Target, the ATP synthase epsilon chain of Mycoplasmoides gallisepticum: MVKLKVLSPNGTLFDEKIEMVIVKGAEGYAGFMRNTQPSIFAINNSVGYITYPDKTKKSVVIENATLYCNKDLIKIFALDFVIADNLSYDEIMKRKKDLESKIKDTTDTKELIRLQHALDIELLKLKEAK

Starting antibody Fv, numbered sequentially along each chain: VH: EVQLVQSGAEVKKPGSSVKVSCKASGYTFTDYEIHWVRQAPGQGLEWIGEIVPALGMANYNQKFKDRATLTVDKSTSTAYMELSSLRSEDTAVYYCARLLPGGGAMEVFDIWGQGTLVTVSS VL: DIQMTQSPSSVSASVGDRVTITCKASQGIENGVAWYQQKPGKSPKLLIYAGGRLMSGVPSRFSDSGSGTDFTLTISSLQPEDFATYFCQQGFKSPLTFGGGTKVEIK

Structure prediction before any mutation:
Amino acid sequence: MVKLKVLSPNGTLFDEKIEMVIVKGAEGYAGFMRNTQPSIFAINNSVGYITYPDKTKKSVVIENATLYCNKDLIKIFALDFVIADNLSYDEIMKRKKDLESKIKDTTDTKELIRLQHALDIELLKLKEAK
Amino acid sequence: EVQLVQSGAEVKKPGSSVKVSCKASGYTFTDYEIHWVRQAPGQGLEWIGEIVPALGMANYNQKFKDRATLTVDKSTSTAYMELSSLRSEDTAVYYCARLLPGGGAMEVFDIWGQGTLVTVSS
Amino acid sequence: DIQMTQSPSSVSASVGDRVTITCKASQGIENGVAWYQQKPGKSPKLLIYAGGRLMSGVPSRFSDSGSGTDFTLTISSLQPEDFATYFCQQGFKSPLTFGGGTKVEIK
């Protein structure tokens, strides 16, 4: 067993014992579990997977994150980290439509890039919402 | 030998800031977390926050979130804790401590600095 | 936050005595508590973690027991070097929290 602690600028998003977390980086998926040597791993905006000690598996949407691990502690510093069971289809659709409207109205290149990245995250969440 | 050596005692006035240093030696600084803990005179221990030196990223006890800043300088293997808007109740010994790897999924500390007394008085 | 309530606040004891210190968590802790020893003017020293694992160099007269919310540090036969203050700590959930301490004094 390993402890996963997920931290954001606004506080702790997740703080539980797990069996394994699978995350996606630039070169593919990597699994992190007990007895991993000190490592850093950059996480793409993507869907990850948590296996709990009872072998239950849950998907998670991860935004703007870096993973650190040492033996039986894993820390992920993320802007957002949301287990799929906690996603609201209606809230995601609302944010998606708001972002699409802002993209249509935006002329600033930096703002357009920011809004497109935000929309991509909502689309990942929508895929995982059930 | 693995050591954390802290800066010397400080006397501060209310409303000012203090920055305590913690120099690590005898191990690979970026492989281990540093946490900060304080102890008021004759009192127990209070956790301030944590920093991952490899990332330069910190997390705080909500009690200190608006006043504490944790940083590192990897080139000198030194961690820093800055506490602003000091009050008399901030008078304490401030410790840096290294997180024990493989602590059984617990956050516990195997190496402690010698402590830095910060006294806040008018 | 998980509150750690430690008792007694002090113990007067003689060399050779069995000393028991208790620590109660406000909610369940699965991997036990850590125990630290602190001598006057010194930083804390980790003795026990992860449900009874002794740090290297810690004598076997130190042990812990308990589960859930109730934990106990036992010194089976107190030695002169054991007169100190002892703290429990939960390392399970942020913010990390410590007991108020138990001062073990010579009688």

All structures and rankings are predictions, and none has been checked by experiment.

## Mutant 1: VH D31V

VH D31V ranks far lower than the starting design. In CDR-H1, Asp31 rests against target Pro38 and hydrogen-bonds through its backbone to target Tyr68 and Asn70. The valine mutant cannot be placed reliably on the target, so its contacts offer no explanation.

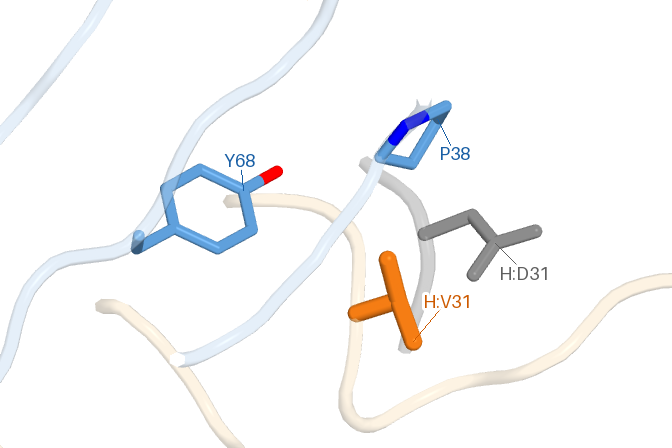
VH D31V near target Pro38 and Tyr68, with the old side chain gray, the new one orange and target residues blue. Each close-up shows one of several predicted models, with close polar atoms joined by dashes; some don't hold up in repeat predictions, and the text doesn't count them.

## Mutant 2: VL S94D

VL S94D ranks slightly higher and is carried forward. This CDR-L3 position trades a hydrogen bond to target Lys5 for a salt bridge and adds a hydrogen bond to target Thr12. The new carboxylate also lies near target Asp15, and repulsion may limit the gain.

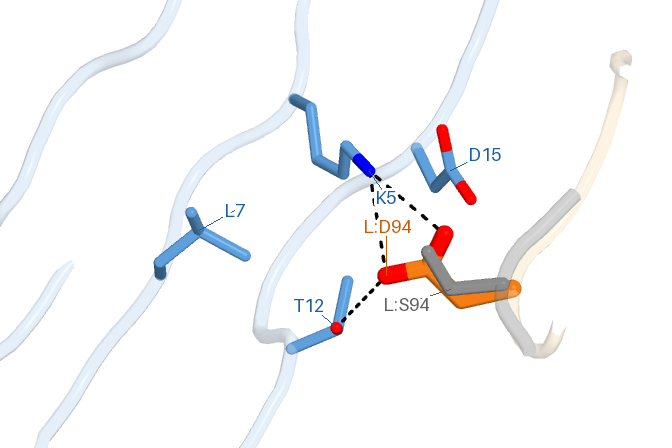
VL S94D with target Lys5, Leu7, Thr12 and Asp15.

## Mutant 3: VL F92Y

With VL F92Y the design ranks higher, and the mutation is kept. Both residues make the same backbone hydrogen bond to target Lys3. Neighboring VL Lys93 regains contact with target Asp15, but nothing directly explains the benefit of the hydroxyl.

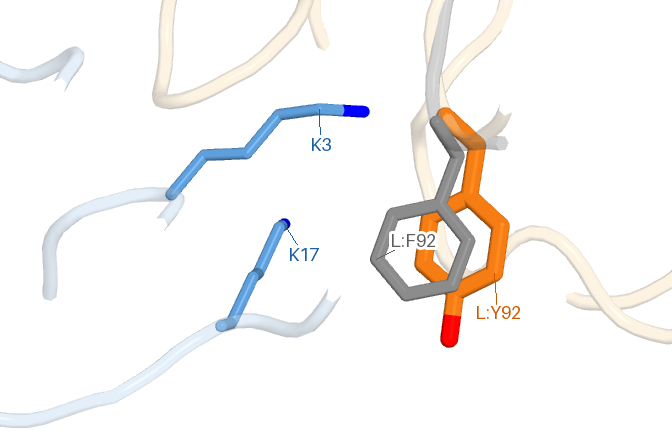
VL F92Y beside target Lys3 and Lys17.

## Mutant 4: VH E50F

VH E50F ranks about level with the best design so far and is not adopted. In CDR-H2, salt bridges to target Lys5 and Lys75 give way to ring packing against target Leu7, Lys75 and Phe77. The nonpolar contact appears to roughly repay the lost charge pairs.

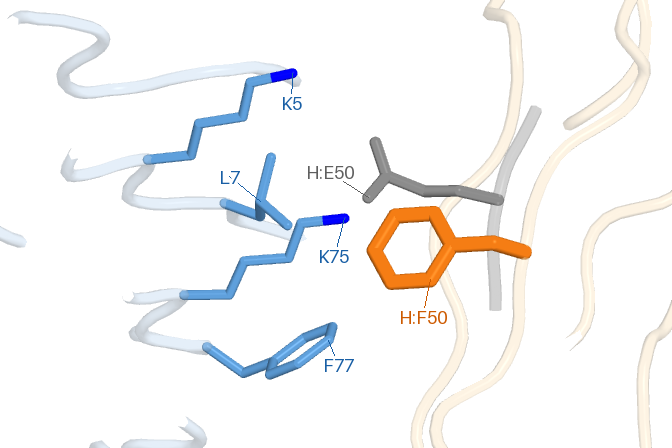
VH E50F among target Lys5, Leu7, Lys75 and Phe77.

## Mutant 5: VH A105G

VH A105G leaves the ranking essentially unchanged, and alanine stays. In CDR-H3, Ala105 contacts target Val2 and Lys17 and makes a backbone hydrogen bond to Asp72, whereas glycine only grazes the target. These alanine contacts seem to contribute little.

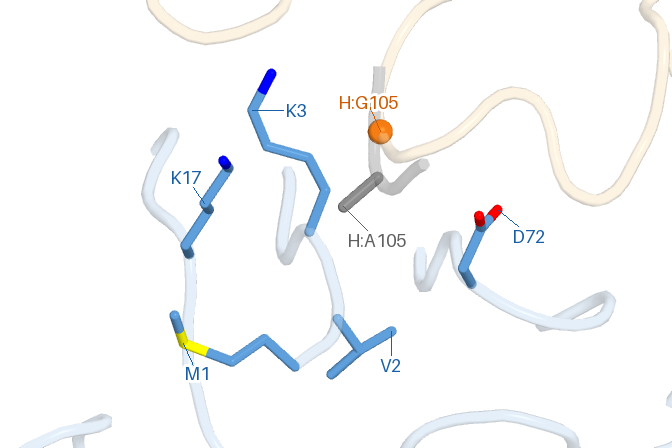
VH A105G near target Val2, Lys3, Lys17 and Asp72.

## Mutant 6: VH P101V

VH P101V ranks lower. Proline touches target Asn70 and Lys71, while valine keeps only Asn70, and VH Asp31 loses its contacts with target Pro38 and Tyr68. The rigid proline may hold CDR-H3 in a shape that suits the surrounding interface.

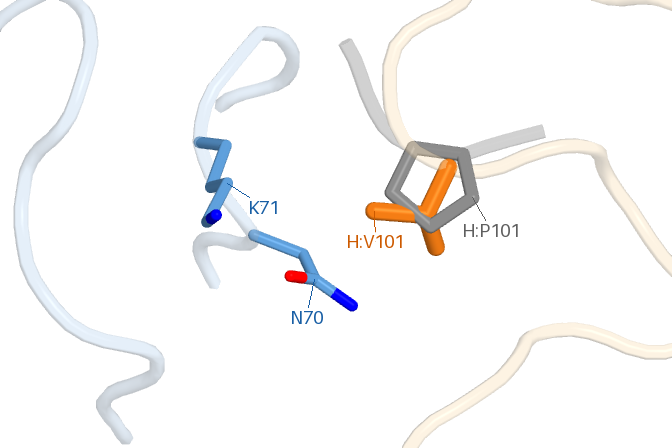
VH P101V beside target Asn70 and Lys71.

## Mutant 7: VH D31I

VH D31I ranks far lower than the best design so far. Isoleucine retains the backbone hydrogen bond to target Tyr68 but loses the bond to Asn70 and the contact with Pro38. Taken with the valine result, this suggests that nonpolar, beta-branched side chains fit poorly here.

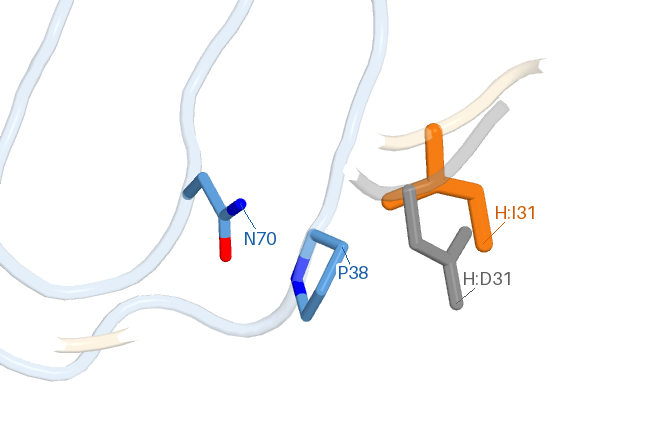
VH D31I with target Pro38 and Asn70.

## Mutant 8: VH E33F, M57Y and A105R

Together, VH E33F, M57Y and A105R rank far lower, and no reliable binding mode emerges. Removing the salt bridge between VH Glu33 and target Lys75 is one plausible cause, as is added bulk near target Phe77 or positive charge near target Lys17. The three effects cannot be separated.

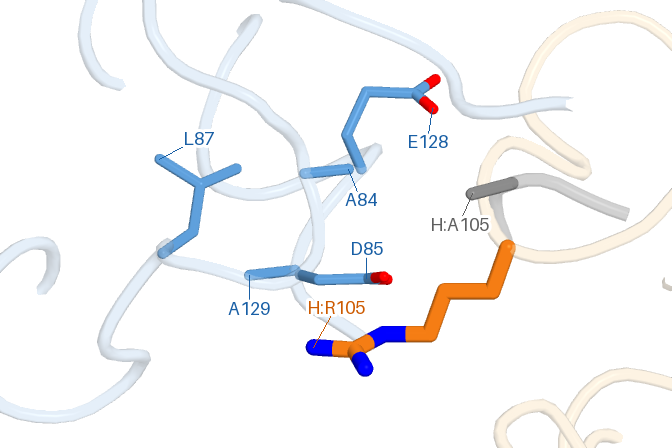
VH A105R, with the old binder superposed on the new pose, near target Ala84, Asp85, Leu87, Glu128 and Ala129.

## Mutant 9: VH M57W

The VH M57W mutant ranks far lower. Methionine contacts target Phe77, and tryptophan extends this to Thr66, Tyr68 and Ile76, but VH Asp31 loses all its contacts. The large indole probably gains local packing at the cost of unseating CDR-H1.

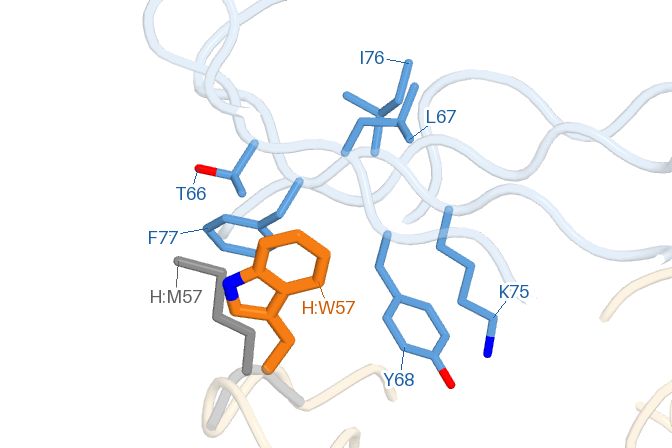
VH M57W against target Thr66, Tyr68, Ile76 and Phe77.

## Mutant 10: VH V52F

VH V52F also ranks far lower. Valine fits against target Tyr68 and Phe77, while phenylalanine reaches only Tyr68. The binder shifts and VH Asp31 disengages, which suggests too little room for a ring at this CDR-H2 position.

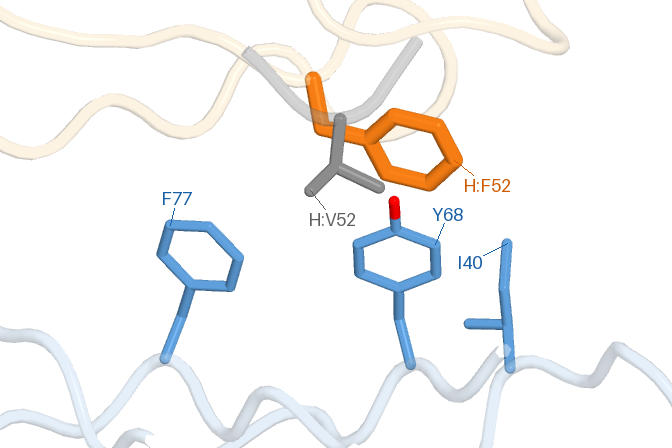
VH V52F with target Ile40, Tyr68 and Phe77.

## Mutant 11: VL K93E

The charge reversal VL K93E ranks lower. Lysine lies against target Asp15, whereas glutamate makes only glancing contact, plausibly because the two carboxylates repel. The salt bridge from VH Glu107 to target Lys3 is also lost.

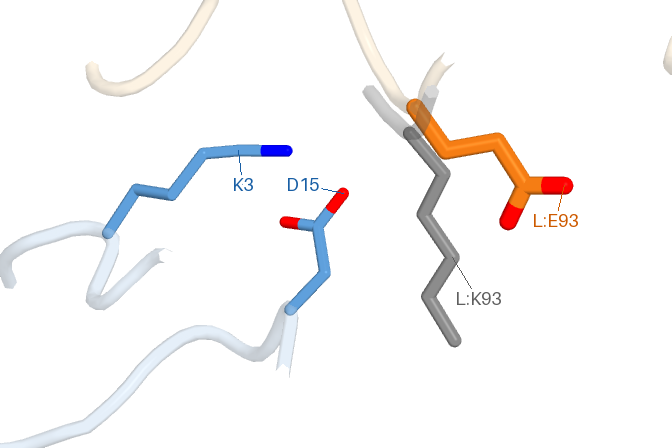
VL K93E near target Lys3 and Asp15.

## Mutant 12: VH E50F, VH G103A and VL K93R

The combination of VH E50F, VH G103A and VL K93R ranks higher, and all three are carried forward. VH Phe50 again exchanges salt bridges for packing against target Leu7, Lys75 and Phe77, while VH Ala103, like glycine, only brushes target Asp72. VL Arg93 adds a salt bridge to target Asp15 and a hydrogen bond to its backbone, despite the like charge of target Lys3 nearby. The gain cannot be assigned to any one mutation.

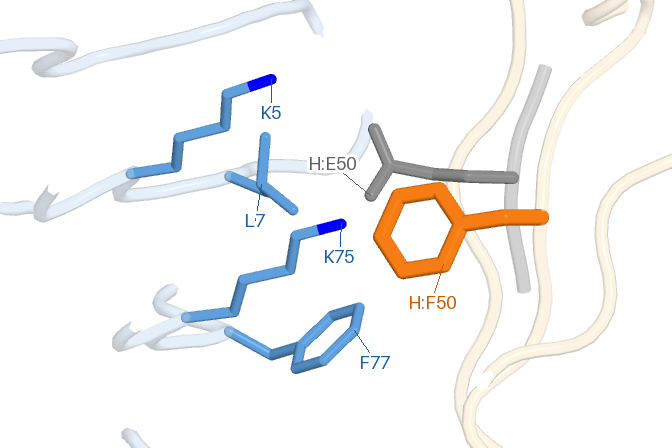
VH E50F in the triple mutant, with target Lys5, Leu7, Lys75 and Phe77.

## Mutant 13: VH L55M

VH L55M ranks lower than the best design so far. Leucine covers target Ile40, Thr66 and Phe77, and methionine swaps Ile40 for Tyr68. VH Asp31 and Glu33 both lose contact with that tyrosine, so the longer side chain may intrude on CDR-H1.

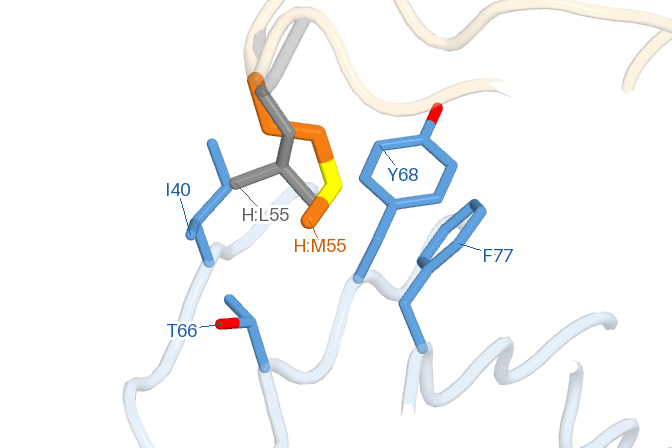
VH L55M among target Ile40, Thr66, Tyr68 and Phe77.

## Mutant 14: VH L55Y

VH L55Y likewise ranks lower. Tyrosine touches target Ile40 and Tyr68 but gives up Thr66 and Phe77, and the VH Asp31 contacts disappear. Compact, branched leucine seems to match this patch better than either longer replacement.

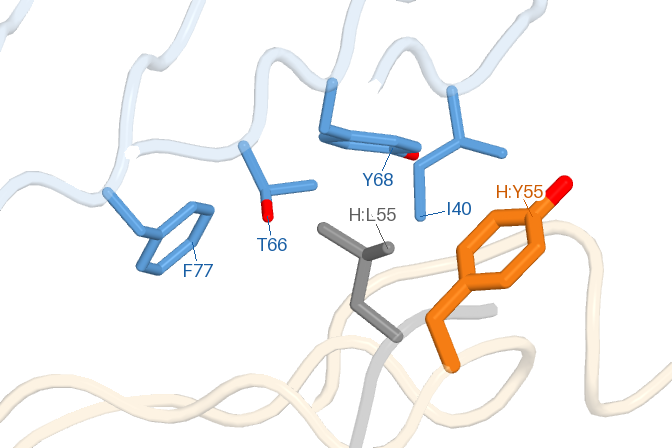
VH L55Y among target Ile40, Thr66, Tyr68 and Phe77.

## Mutant 15: VH F50E

The reversion VH F50E probably ranks lower, so phenylalanine stays. Salt bridges to target Lys5 and Lys75 return, but the ring packing goes, as does the salt bridge from VL Arg93 to target Asp15. Since the exchange is neutral in mutant 4, any advantage of phenylalanine may depend on the accompanying mutations.

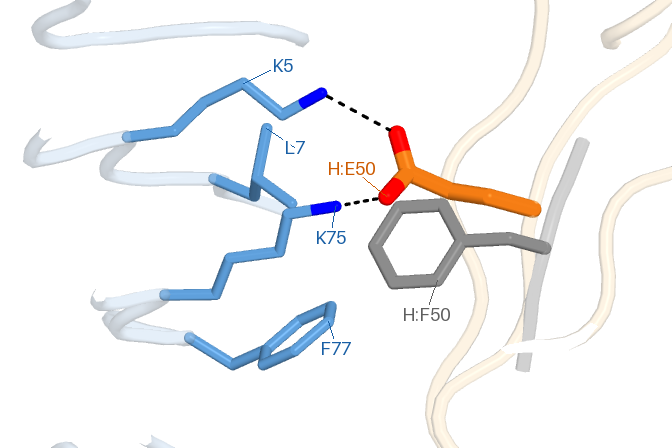
VH F50E with target Lys5, Leu7, Lys75 and Phe77.

## Mutant 16: VH G104Y

VH G104Y ranks higher and becomes the best design so far. The backbone hydrogen bond to target Asp72 persists and the ring finds no steady partner, so the contacts do not account for the gain. Replacing glycine may make CDR-H3 less flexible.

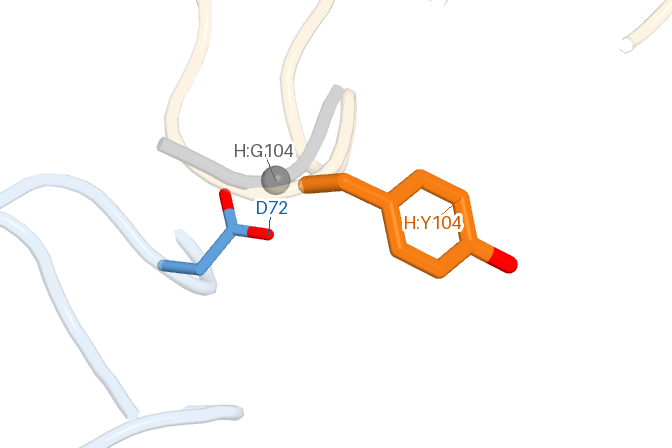
VH G104Y beside target Asp72.

## Mutant 17: VH F50E, VH M57L and VL G32D

A mutant carrying VH F50E, VH M57L and VL G32D ranks about the same and is set aside. VH Glu50 trades ring packing for salt bridges to target Lys5 and Lys75, and VL Asp32 pairs with target Lys17 where glycine had no steady contact. VH Leu57 keeps target Phe77 but loses Thr66, and VL Arg93 loses its salt bridge to target Asp15. These gains and losses may cancel.

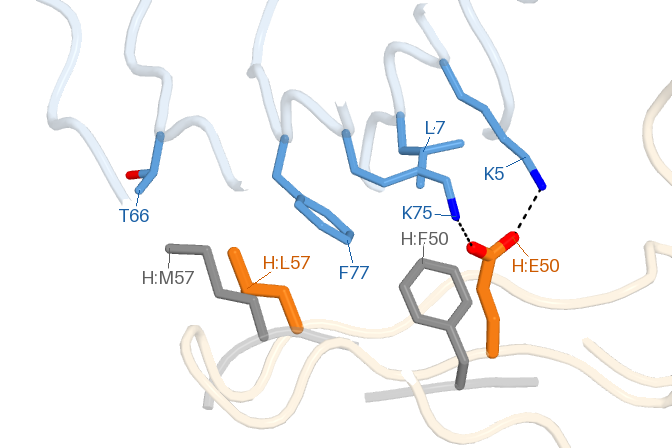
VH F50E and M57L with target Lys5, Leu7, Thr66, Lys75 and Phe77.

## Mutant 18: VH A105D

With VH A105D the design ranks lower. Alanine by now only skims the target, whereas aspartate hydrogen-bonds to the backbone of target Lys3 and forms a salt bridge with target Arg34. VH Asp31 loses its contacts, however, suggesting that the new interactions draw the binder out of position.

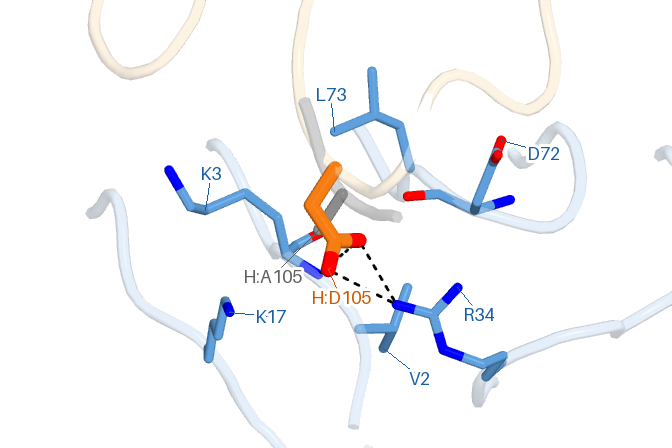
VH A105D near target Lys3, Lys17, Arg34 and Asp72.

## Mutant 19: VL D94Q

VL D94Q ranks lower. Neutral glutamine gives up the salt bridge to target Lys5 and makes only marginal contacts, while VH Asp31 and Pro101 also lose interactions. As with the serine comparison, the result points to a preference for negative charge here.

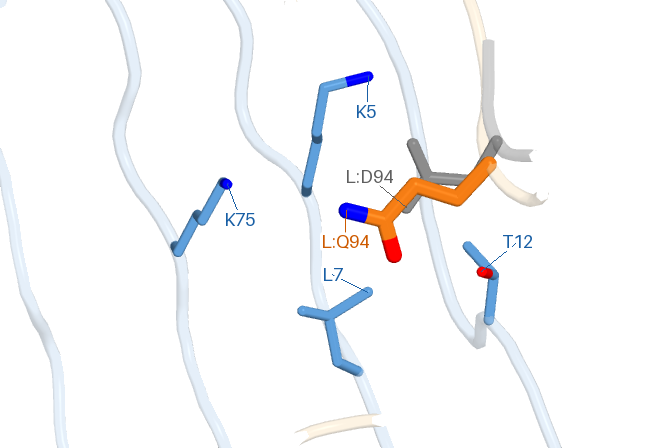
VL D94Q with target Lys5, Leu7, Thr12 and Lys75.

## Final design

The best design overall is mutant 16, which carries VH E50F, G103A and G104Y with VL F92Y, K93R and S94D. It ranks far higher than the starting design, and its interface is predicted with confidence.

Final sequence: VH: EVQLVQSGAEVKKPGSSVKVSCKASGYTFTDYEIHWVRQAPGQGLEWIGFIVPALGMANYNQKFKDRATLTVDKSTSTAYMELSSLRSEDTAVYYCARLLPGAYAMEVFDIWGQGTLVTVSS VL: DIQMTQSPSSVSASVGDRVTITCKASQGIENGVAWYQQKPGKSPKLLIYAGGRLMSGVPSRFSDSGSGTDFTLTISSLQPEDFATYFCQQGYRDPLTFGGGTKVEIK

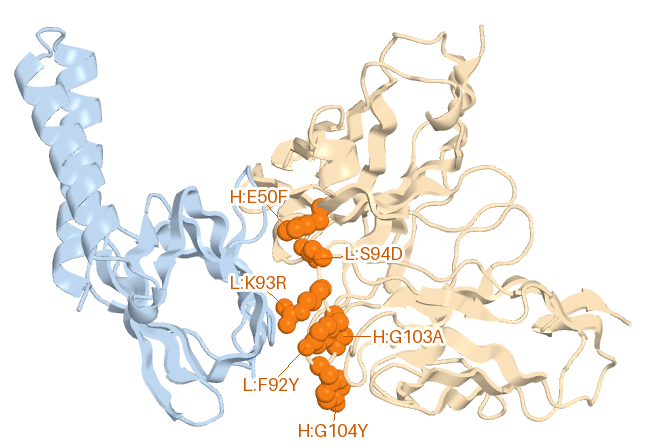
The final complex, with the target pale blue, the binder pale orange and side chains that differ from the start as orange spheres.

## What the predictions favor

The predictions favor closely fitted nonpolar side chains in CDR-H2 over target Ile40, Thr66, Tyr68 and Phe77: a small valine at VH 52, leucine at VH 55 and a moderate side chain such as methionine at VH 57. Phenylalanine at VH 50 extends this packing to target Leu7, although its advantage over glutamate is uncertain. Beside this patch, the models favor aspartate at VH 31, whose contacts with target Pro38, Tyr68 and Asn70 erode in many lower-ranking mutants.

The charged part of the site calls for complementary partners. VH Glu33, VH Glu107 and VL Asp94 meet target Lys5 and Lys75, VL Glu30 meets target Lys17, and VL Arg93 meets target Asp15 and Glu16, though the three binder glutamates are never mutated alone. In CDR-H3, the preferred arrangement keeps VH Pro101 and backbone hydrogen bonds to target Asp72. Tyrosines at VH 104 and VL 92 are favored for reasons the contacts leave open.

The changes to avoid are beta-branched nonpolar residues at VH 31, larger or longer side chains at VH 52, 55 and 57, negative charge at VL 93 or VH 105, and loss of the acid at VL 94. In these models, extra local contacts do not compensate for dislodging CDR-H1.